Minibinder design against a Mollicutes bacterium flavodoxin

Target flavodoxin sequence: MKIGIVVYSQTGNTLSVASKLYEELKQEGNKVSLIRVEAKRSIKQNVFEIIKTPNVEEYDIIVFASFVEAFRLNPVMKKYLENIETLKNKNIFVFITQMLPYTWLGGNQTLKQTINICEQKEGNIIGSGIINWKNKLRDEKTHDLIDKIVSQLKGIKQHEKKH

Starting binder sequence, 71 residues: DDEDDEMIILNIIALLKAYKKSKSKGKEKIKEAIKDLIKELKSKKGRKELIDYLKDNHPDLLPILEEILKQ

Folding the sequences together gives this model.
């Protein structure tokens, strides 16, 4: 069973969470890859070009990770996900980071938006989470999120063995 | 730093739009978030970029920002 962590991160916040998840899953003995969507962009001019578009076909489980930009999914990750042909037969976990302190200031909307795109591609959402980067309990919430993901993946591995 | 300031500016603009539309309960929390983000624009360069961007792209939001900063 192959796991892909696909991350787009502008300031490194999302990448740091994705990297911790990668190390934890690797320690558990999983076949896991940490892969970046890469883009050239001018935020001020609101233009971008995606220069690295990871192919996710080989993964059974995909973790999509990105960040809130102006109350919604950043345009790079949105475009990347919209260009995926299909997520059929993929188990998907989604997490996002946000700079703003309250999830109602964009986090909830972004998570729903991201999940909706994945579901339109026929992906099976197995869970989701939000990390408030300005929350002083950020480290604890990060560990909780990682534990949630690891637990979800253990449940899937048990079902795979029974079939 | 310059990439961090751009992200902060975009969030301030989104918060200003939300502040303008908010009628009551969330308005004070949105104002606090705006003030906190402005403090993170530590340099005069970042604050000038915010003002210039508002003048060029969102002139209706500039008076709202100025009102918030008077408080």
């Amino acid at each position: 069973m192959k796991i892909g962590i696909v991350v787009y991160s502008q300031t490194g916040n999302t990448l740091s969470v994705a990297s911790k998840l990668y190390e934890e899953l690797k320690q558990e003995g999983n076949k896991v890859s940490l892969i970046r969507v890469e883009a050239k962009r001018s935020i001020k001019q609101n233009v971008f070009e995606i220069i690295k578009t990871p192919n996710v076909e080989e993964y059974d489980i995909i973790v999509f990770a990105s960040f809130v930009e102006a109350f919604r999914l950043n345009p790079v990750m949105k475009k990347y996900l919209e260009n995926i042909e299909t997520l059929k037969n993929k188990n998907i976990f989604v997490f996002i980071t946000q700079m703003l302190p309250y999830t109602w200031l964009g986090g909830n909307q972004t998570l729903k938006q991201t999940i909706n795109i994945c579901e339109q591609k026929e992906g099976n959402i197995i869970g989701s989470g939000i990390i408030n980067w300005k929350n002083k309990l950020r480290d604890e919430k990060t560990h909780d999120l990682i534990d949630k993901i690891v637990s979800q993946l253990k449940g899937i591995k048990q079902h795979e063995k029974k079939h | 730093d310059d990439e961090d300031d751009e992200m902060i500016i975009l969030n301030i603009i989104a918060l200003l739009k939300a502040y303008k539309k908010s009628k009551s309960k969330g308005k004070e929390k949105i104002k606090e978030a705006i003030k906190d983000l402005i403090k993170e624009l530590k340099s005069k360069k970042g604050r000038k970029e915010l003002i210039d961007y508002l003048k060029d792209n969102h002139p209706d939001l500039l008076p709202i920002l100025e009102e918030i900063l008077k408080q």

The site lay mostly on target loops. The binder's first helix ran from target Q10, I43 and E69 to a hydrophobic surface around A70, F71, M99, L100 and L105, while its second helix reached target Y102, W104 and K134. All structures and binding effects described here were computed, not measured. Each candidate was built on, and compared with, the working design, meaning the best one up to that point.

N11V+I30F weakened predicted binding and was dropped. Binder N11, in the first helix, had rested against target L100, and I30, in the second, against target W104. The candidate had no reliable placement on the target, so it was unclear whether losing the amide or adding the bulky ring mattered more.

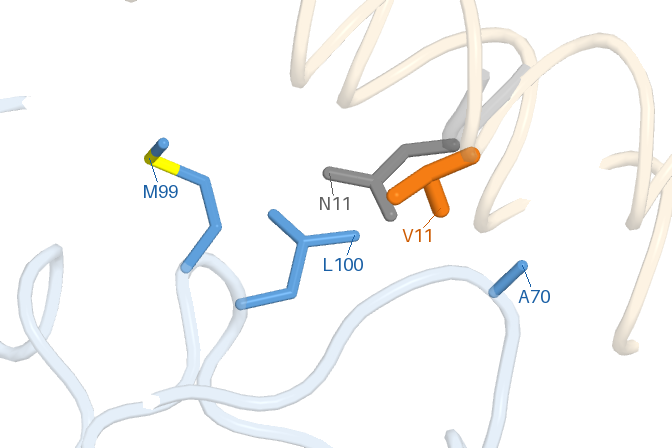
N11V near target A70, M99 and L100, with the old side chain gray, the new one orange and target residues blue. The close-ups each come from a single predicted structure, whose polar contacts are dashed; the discussion ignores those that don't recur across predictions.

With D1S+A33V, the modelled interface improved, and this became the working design. Binder position 1 made no lasting contact as either residue. A33, in the second helix, had made none either, but valine reached target P101 and Y102. Its extra methyl groups probably filled space against those rings, although the replacement was not tried alone.

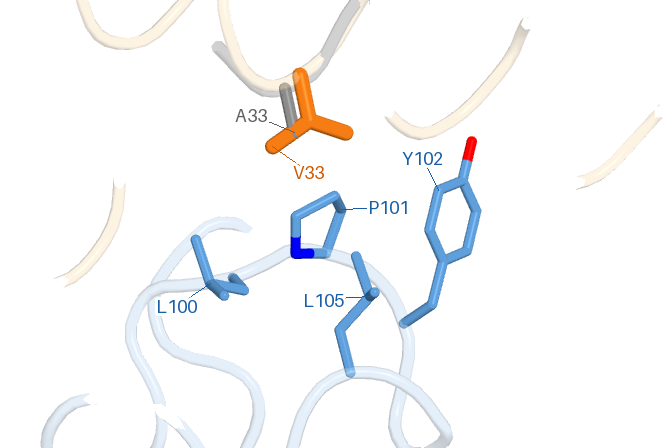
A33V with target L100, P101, Y102 and L105.

L10Y+A14H+V33D was predicted to diminish binding greatly and was set aside. Binder L10 had lain against target I43 and E69, A14 against target A70 and F71, and V33 against target P101 and Y102. No convincing complex emerged. Larger rings may have crowded the first helix, and aspartate brought charge to a nonpolar contact.

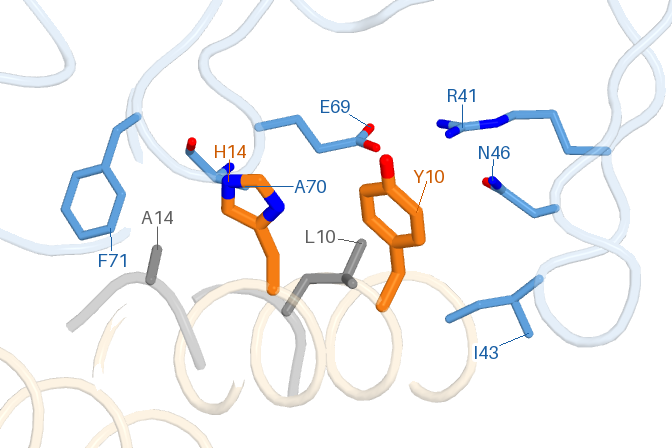
L10Y+A14H with target I43, E69, A70 and F71.

Predicted binding was stronger with E6D+M7Q, and both replacements were carried forward. The shorter D6 kept the binder's contact with target I43. M7 had touched target I43, F67 and E69, whereas Q7 hydrogen-bonded to target Q10 and E69, suggesting that an amide suited this polar edge. Binder E3 and D4 also gained contacts with target Q10 and T11, respectively.

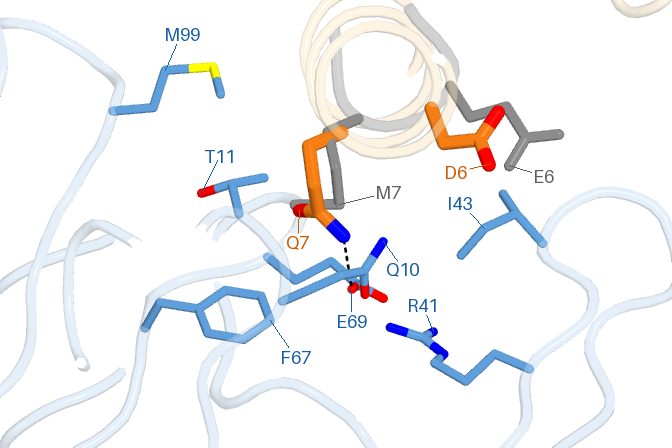
E6D+M7Q with target Q10, T11, I43, F67 and E69.

D6L+L10V+N11F was far less likely to bind, by the model, and was discarded. Binder D6 and L10 had both touched target I43, and N11 in the working design hydrogen-bonded to the backbone of target A70. Phenylalanine cannot make that bond, but without a dependable binding position the three effects could not be separated.

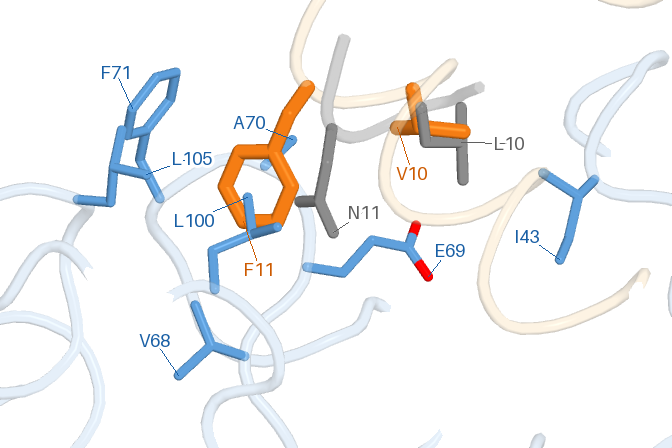
L10V+N11F with target I43, E69, A70 and L100.

E3Q+N11F made the modelled interface deteriorate sharply and was not kept. Binder E3 had leaned on target Q10, which Q3 only grazed. F11 spread over target V68, E69, A70, M99 and L100 but lacked the backbone hydrogen bond. Meanwhile binder L15 lost target L100 and L105, and binder A18 lost target F71, as though the ring had wedged the helix away.

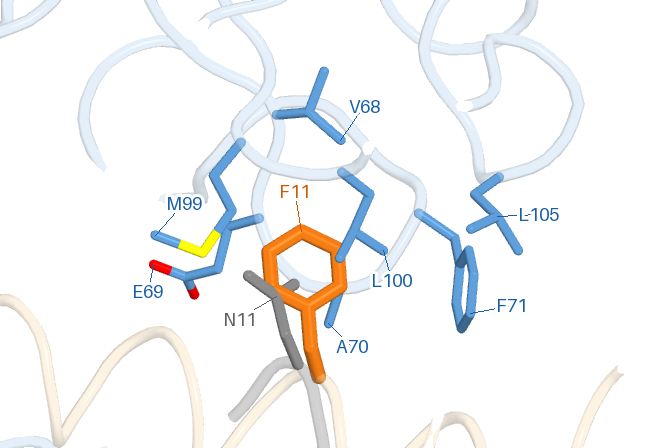
N11F with target V68, E69, A70, M99 and L100.

For E3R+Q7N+L15K, predicted binding was much weaker, and the working design stood. The candidate found no credible placement. Arginine reversed the binder's charge beside target Q10, and asparagine may have been too short for the hydrogen bonds of Q7. Lysine put a charge where binder L15 had nestled among target F71, L100 and L105.

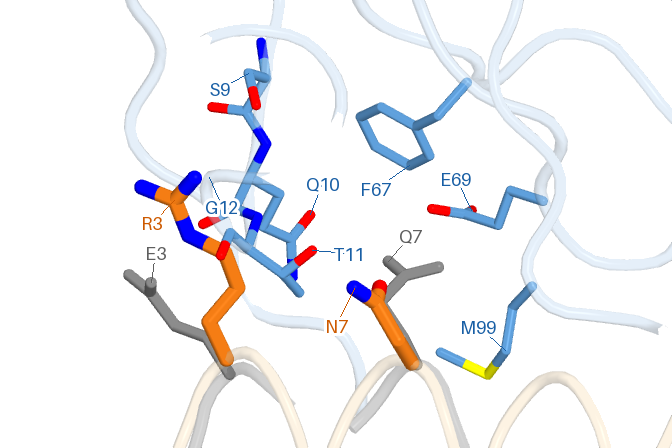
E3R+Q7N, laid onto the earlier design's pose, with target Q10, T11 and E69.

L10K+N11R+E40Q was rejected after a steep fall in predicted binding. The model could not settle on a complex. Long, charged side chains had replaced the binder residues touching target I43, E69, A70 and L100, and neutralizing binder E40 ruled out its salt bridge to target K134. Any of these could have contributed.

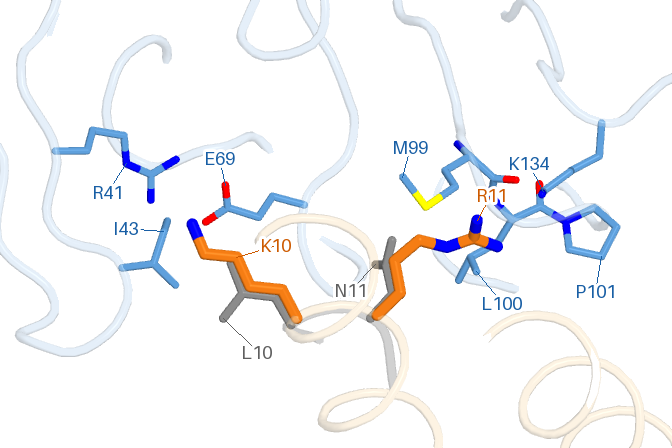
L10K+N11R, laid onto the earlier design's pose, with target I43, E69 and L100.

I8L+K29Q+E49M left predicted binding about the same and was not adopted. Binder L8 met target M99 as isoleucine had. Q29 kept target Y102 but lost the W104 contact that lysine had made, and M49, in the third helix, gave up a salt bridge to target K44. New contacts from binder Q7 to target T11 and from binder N11 to target M99 may have offset these losses.

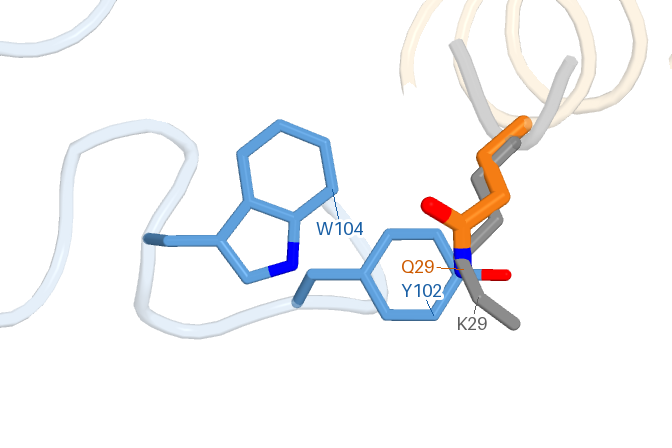
K29Q with target Y102 and W104.

K29I+E67K made no real difference to the modelled interface, so the working design stayed. Binder I29 lay against target Y102 and W104 just as lysine had, suggesting that these rings needed no positive charge beside them. Binder position 67, in the fourth helix, had no regular target contact before or after.

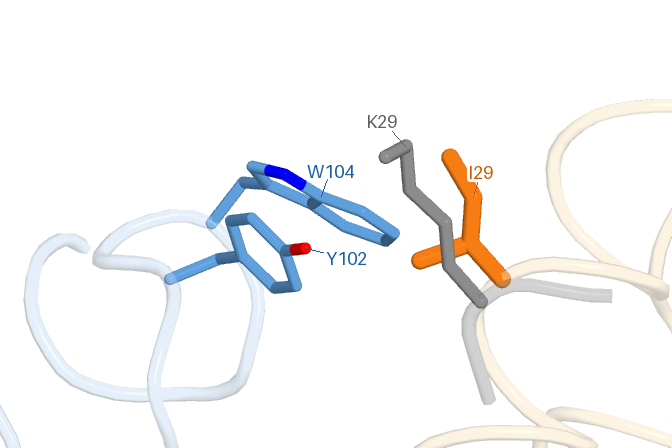
K29I with target Y102 and W104.

N11D+H58Y was less likely to bind, by the model, and was left behind. Binder position 58, in a loop, engaged the target as neither residue. D11 kept the hydrogen bond to the backbone of target A70 but lost target L100. The start of the helix also loosened: binder E3 and D4 lost target Q10 and T11, and binder Q7 lost its hydrogen bond to target Q10.

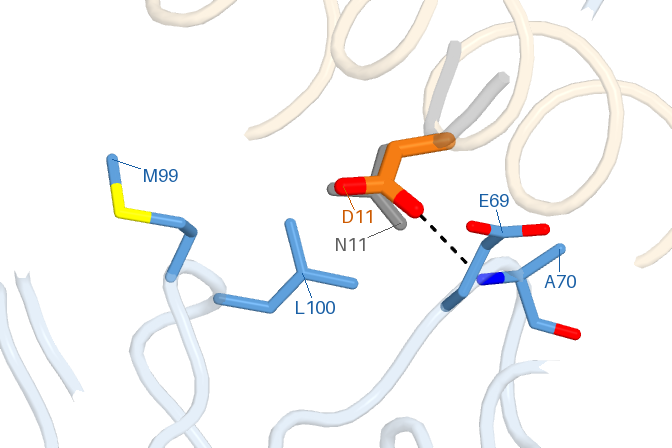
N11D with target E69, A70, M99 and L100.

N11D+K70S was predicted to diminish binding and was dropped. Binder position 70 made no lasting contact either way. D11 again kept its hydrogen bond and lost target L100, and the same losses recurred at binder E3, D4 and Q7, although binder D6 gained target K44. The repetition pointed to the aspartate, whose charge was probably unwelcome between acidic target E69 and nonpolar L100.

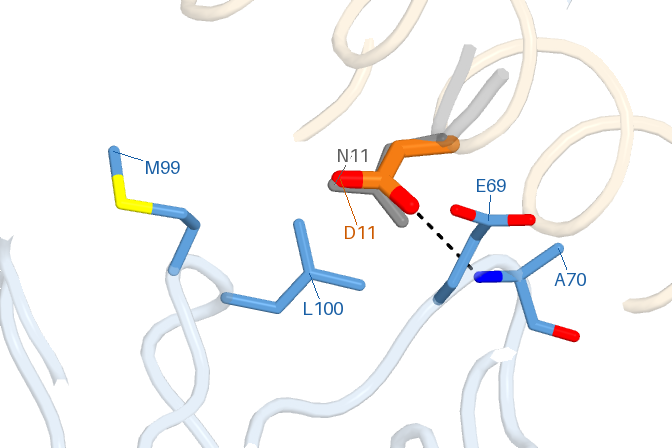
N11D with target E69, A70, M99 and L100.

The modelled interface deteriorated with A14G+E32L, which was not retained. Binder A14 had fitted against target A70 and F71, whereas glycine only brushed F71. Binder position 32 held no contact before or after. Binder I30 gained target L105, but binder D4 lost target T11 and binder N11 lost its backbone hydrogen bond. Removing the methyl group plausibly left a gap and a less stable helix.

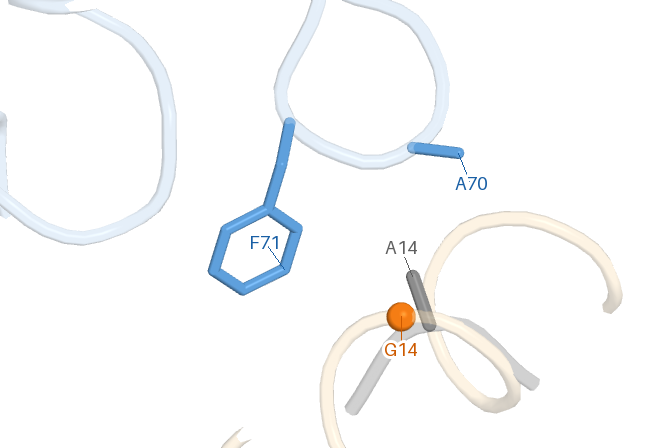
A14G with target A70 and F71.

L10N+L15I gave much weaker predicted binding and was discarded. Binder N10 only skimmed target I43 and E69, where leucine had sat firmly. I15 kept target F71 and L105 but missed L100. Binder Q7 picked up target I43, while binder E3, D4 and N11 lost their packing contacts. The length and shape of the leucines probably helped seat the whole helix.

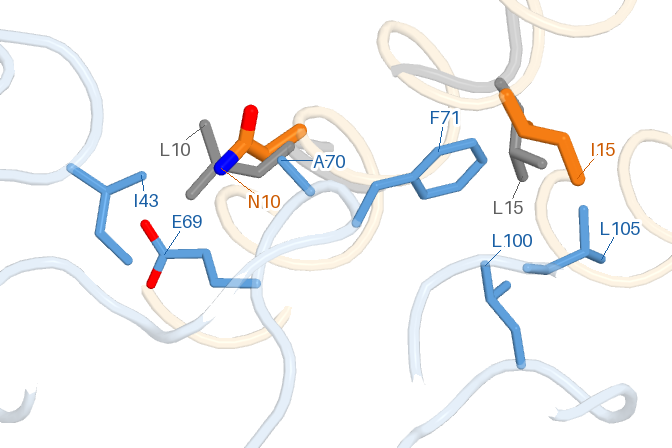
L10N+L15I with target I43, E69, F71, L100 and L105.

L37S+E40D+E49K was predicted to boost binding and became the working design. In the binder's second helix, S37 scarcely reached target L100, which leucine had touched, and D40 preserved the salt bridge to target K134. Binder K49 lost the salt bridge to target K44. Binder Q7 gained target T11 and binder V33 gained target L105. Smaller side chains may have let the second helix settle closer, but the contacts did not clearly explain the gain.

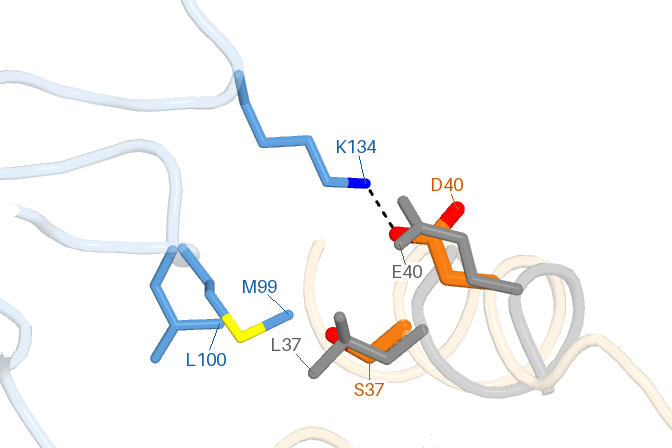
L37S+E40D with target M99, L100 and K134.

By the model, L15E+A18G was far less likely to bind, and it was set aside. Binder L15 had covered target F71, L100 and L105, with binder A18 also on F71. No trustworthy complex was found, possibly because a charge and a glycine stripped away the binder's hydrophobic match to this patch.

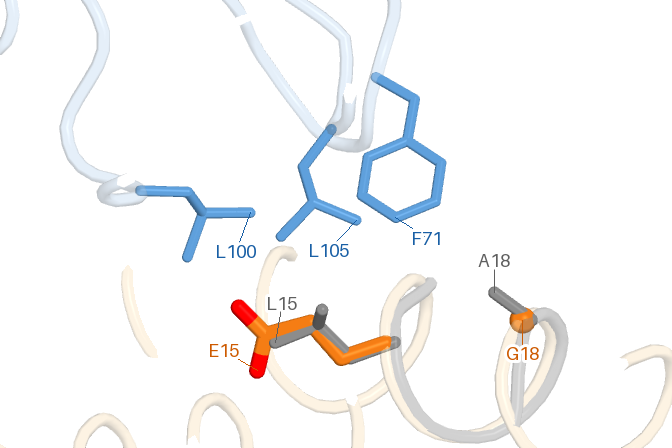
L15E+A18G, laid onto the earlier design's pose, with target F71, L100 and L105.

Predicted binding fell steeply with N11D+V33T, which was not kept. Binder D11 held both the hydrogen bond to target A70 and, this time, the contact with target L100. Binder T33 kept target P101 but lost Y102 and L105. Swapping a methyl for a hydroxyl at a nonpolar contact probably added to the cost of the aspartate's charge.

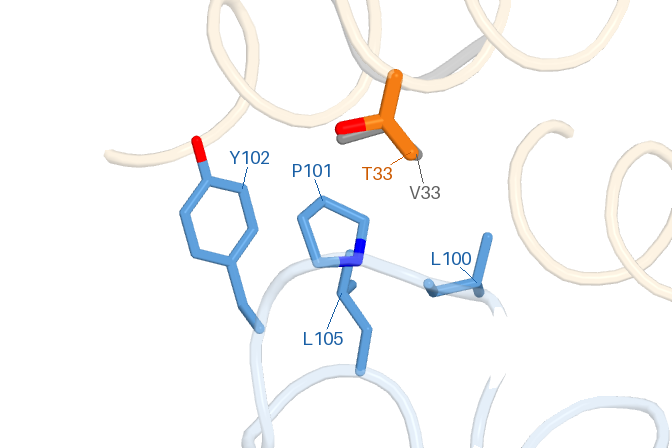
V33T with target L100, P101, Y102 and L105.

The best design overall carried D1S+E6D+M7Q+A33V+L37S+E40D+E49K. Its interface was modelled with confidence, and its predicted binding was much stronger than that of the starting binder.

Final binder sequence: SDEDDDQIILNIIALLKAYKKSKSKGKEKIKEVIKDSIKDLKSKKGRKKLIDYLKDNHPDLLPILEEILKQ

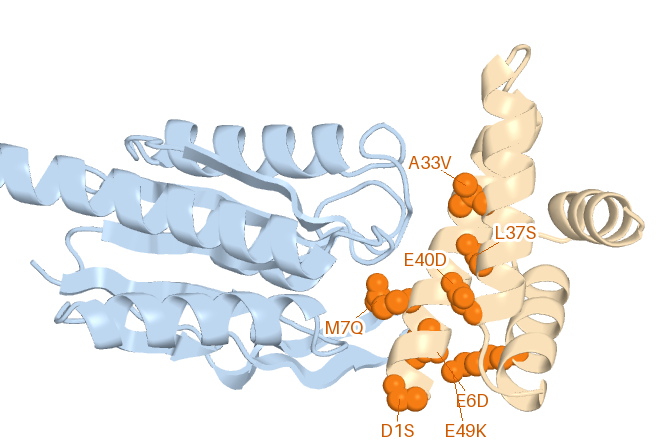
The final complex, with the target pale blue, the binder pale orange and side chains that differ from the start as orange spheres.

On this target, the predictions favored a closely seated first helix, though every replacement was tried in combination and single-position preferences remain inferences. The polar edge suited glutamine at binder position 7, bonding to target Q10 and E69, and a small neutral amide at 11, bonding to the backbone of target A70. The nonpolar contacts suited leucine at binder 10 against target I43, leucine at 15 against target F71, L100 and L105, and alanine at 14 and 18 against target F71.

In the second helix, the predictions favored valine at binder 33 against target P101, Y102 and L105, and retained isoleucine at 30 beside target W104 and an acid at 40 facing target K134. Binder positions 8, 29, 37 and 49 tolerated change. The predictions argued against charge or bulk at binder 11, polar or differently shaped side chains at 10 and 15, polar ones at 33, and glycine opposite target F71.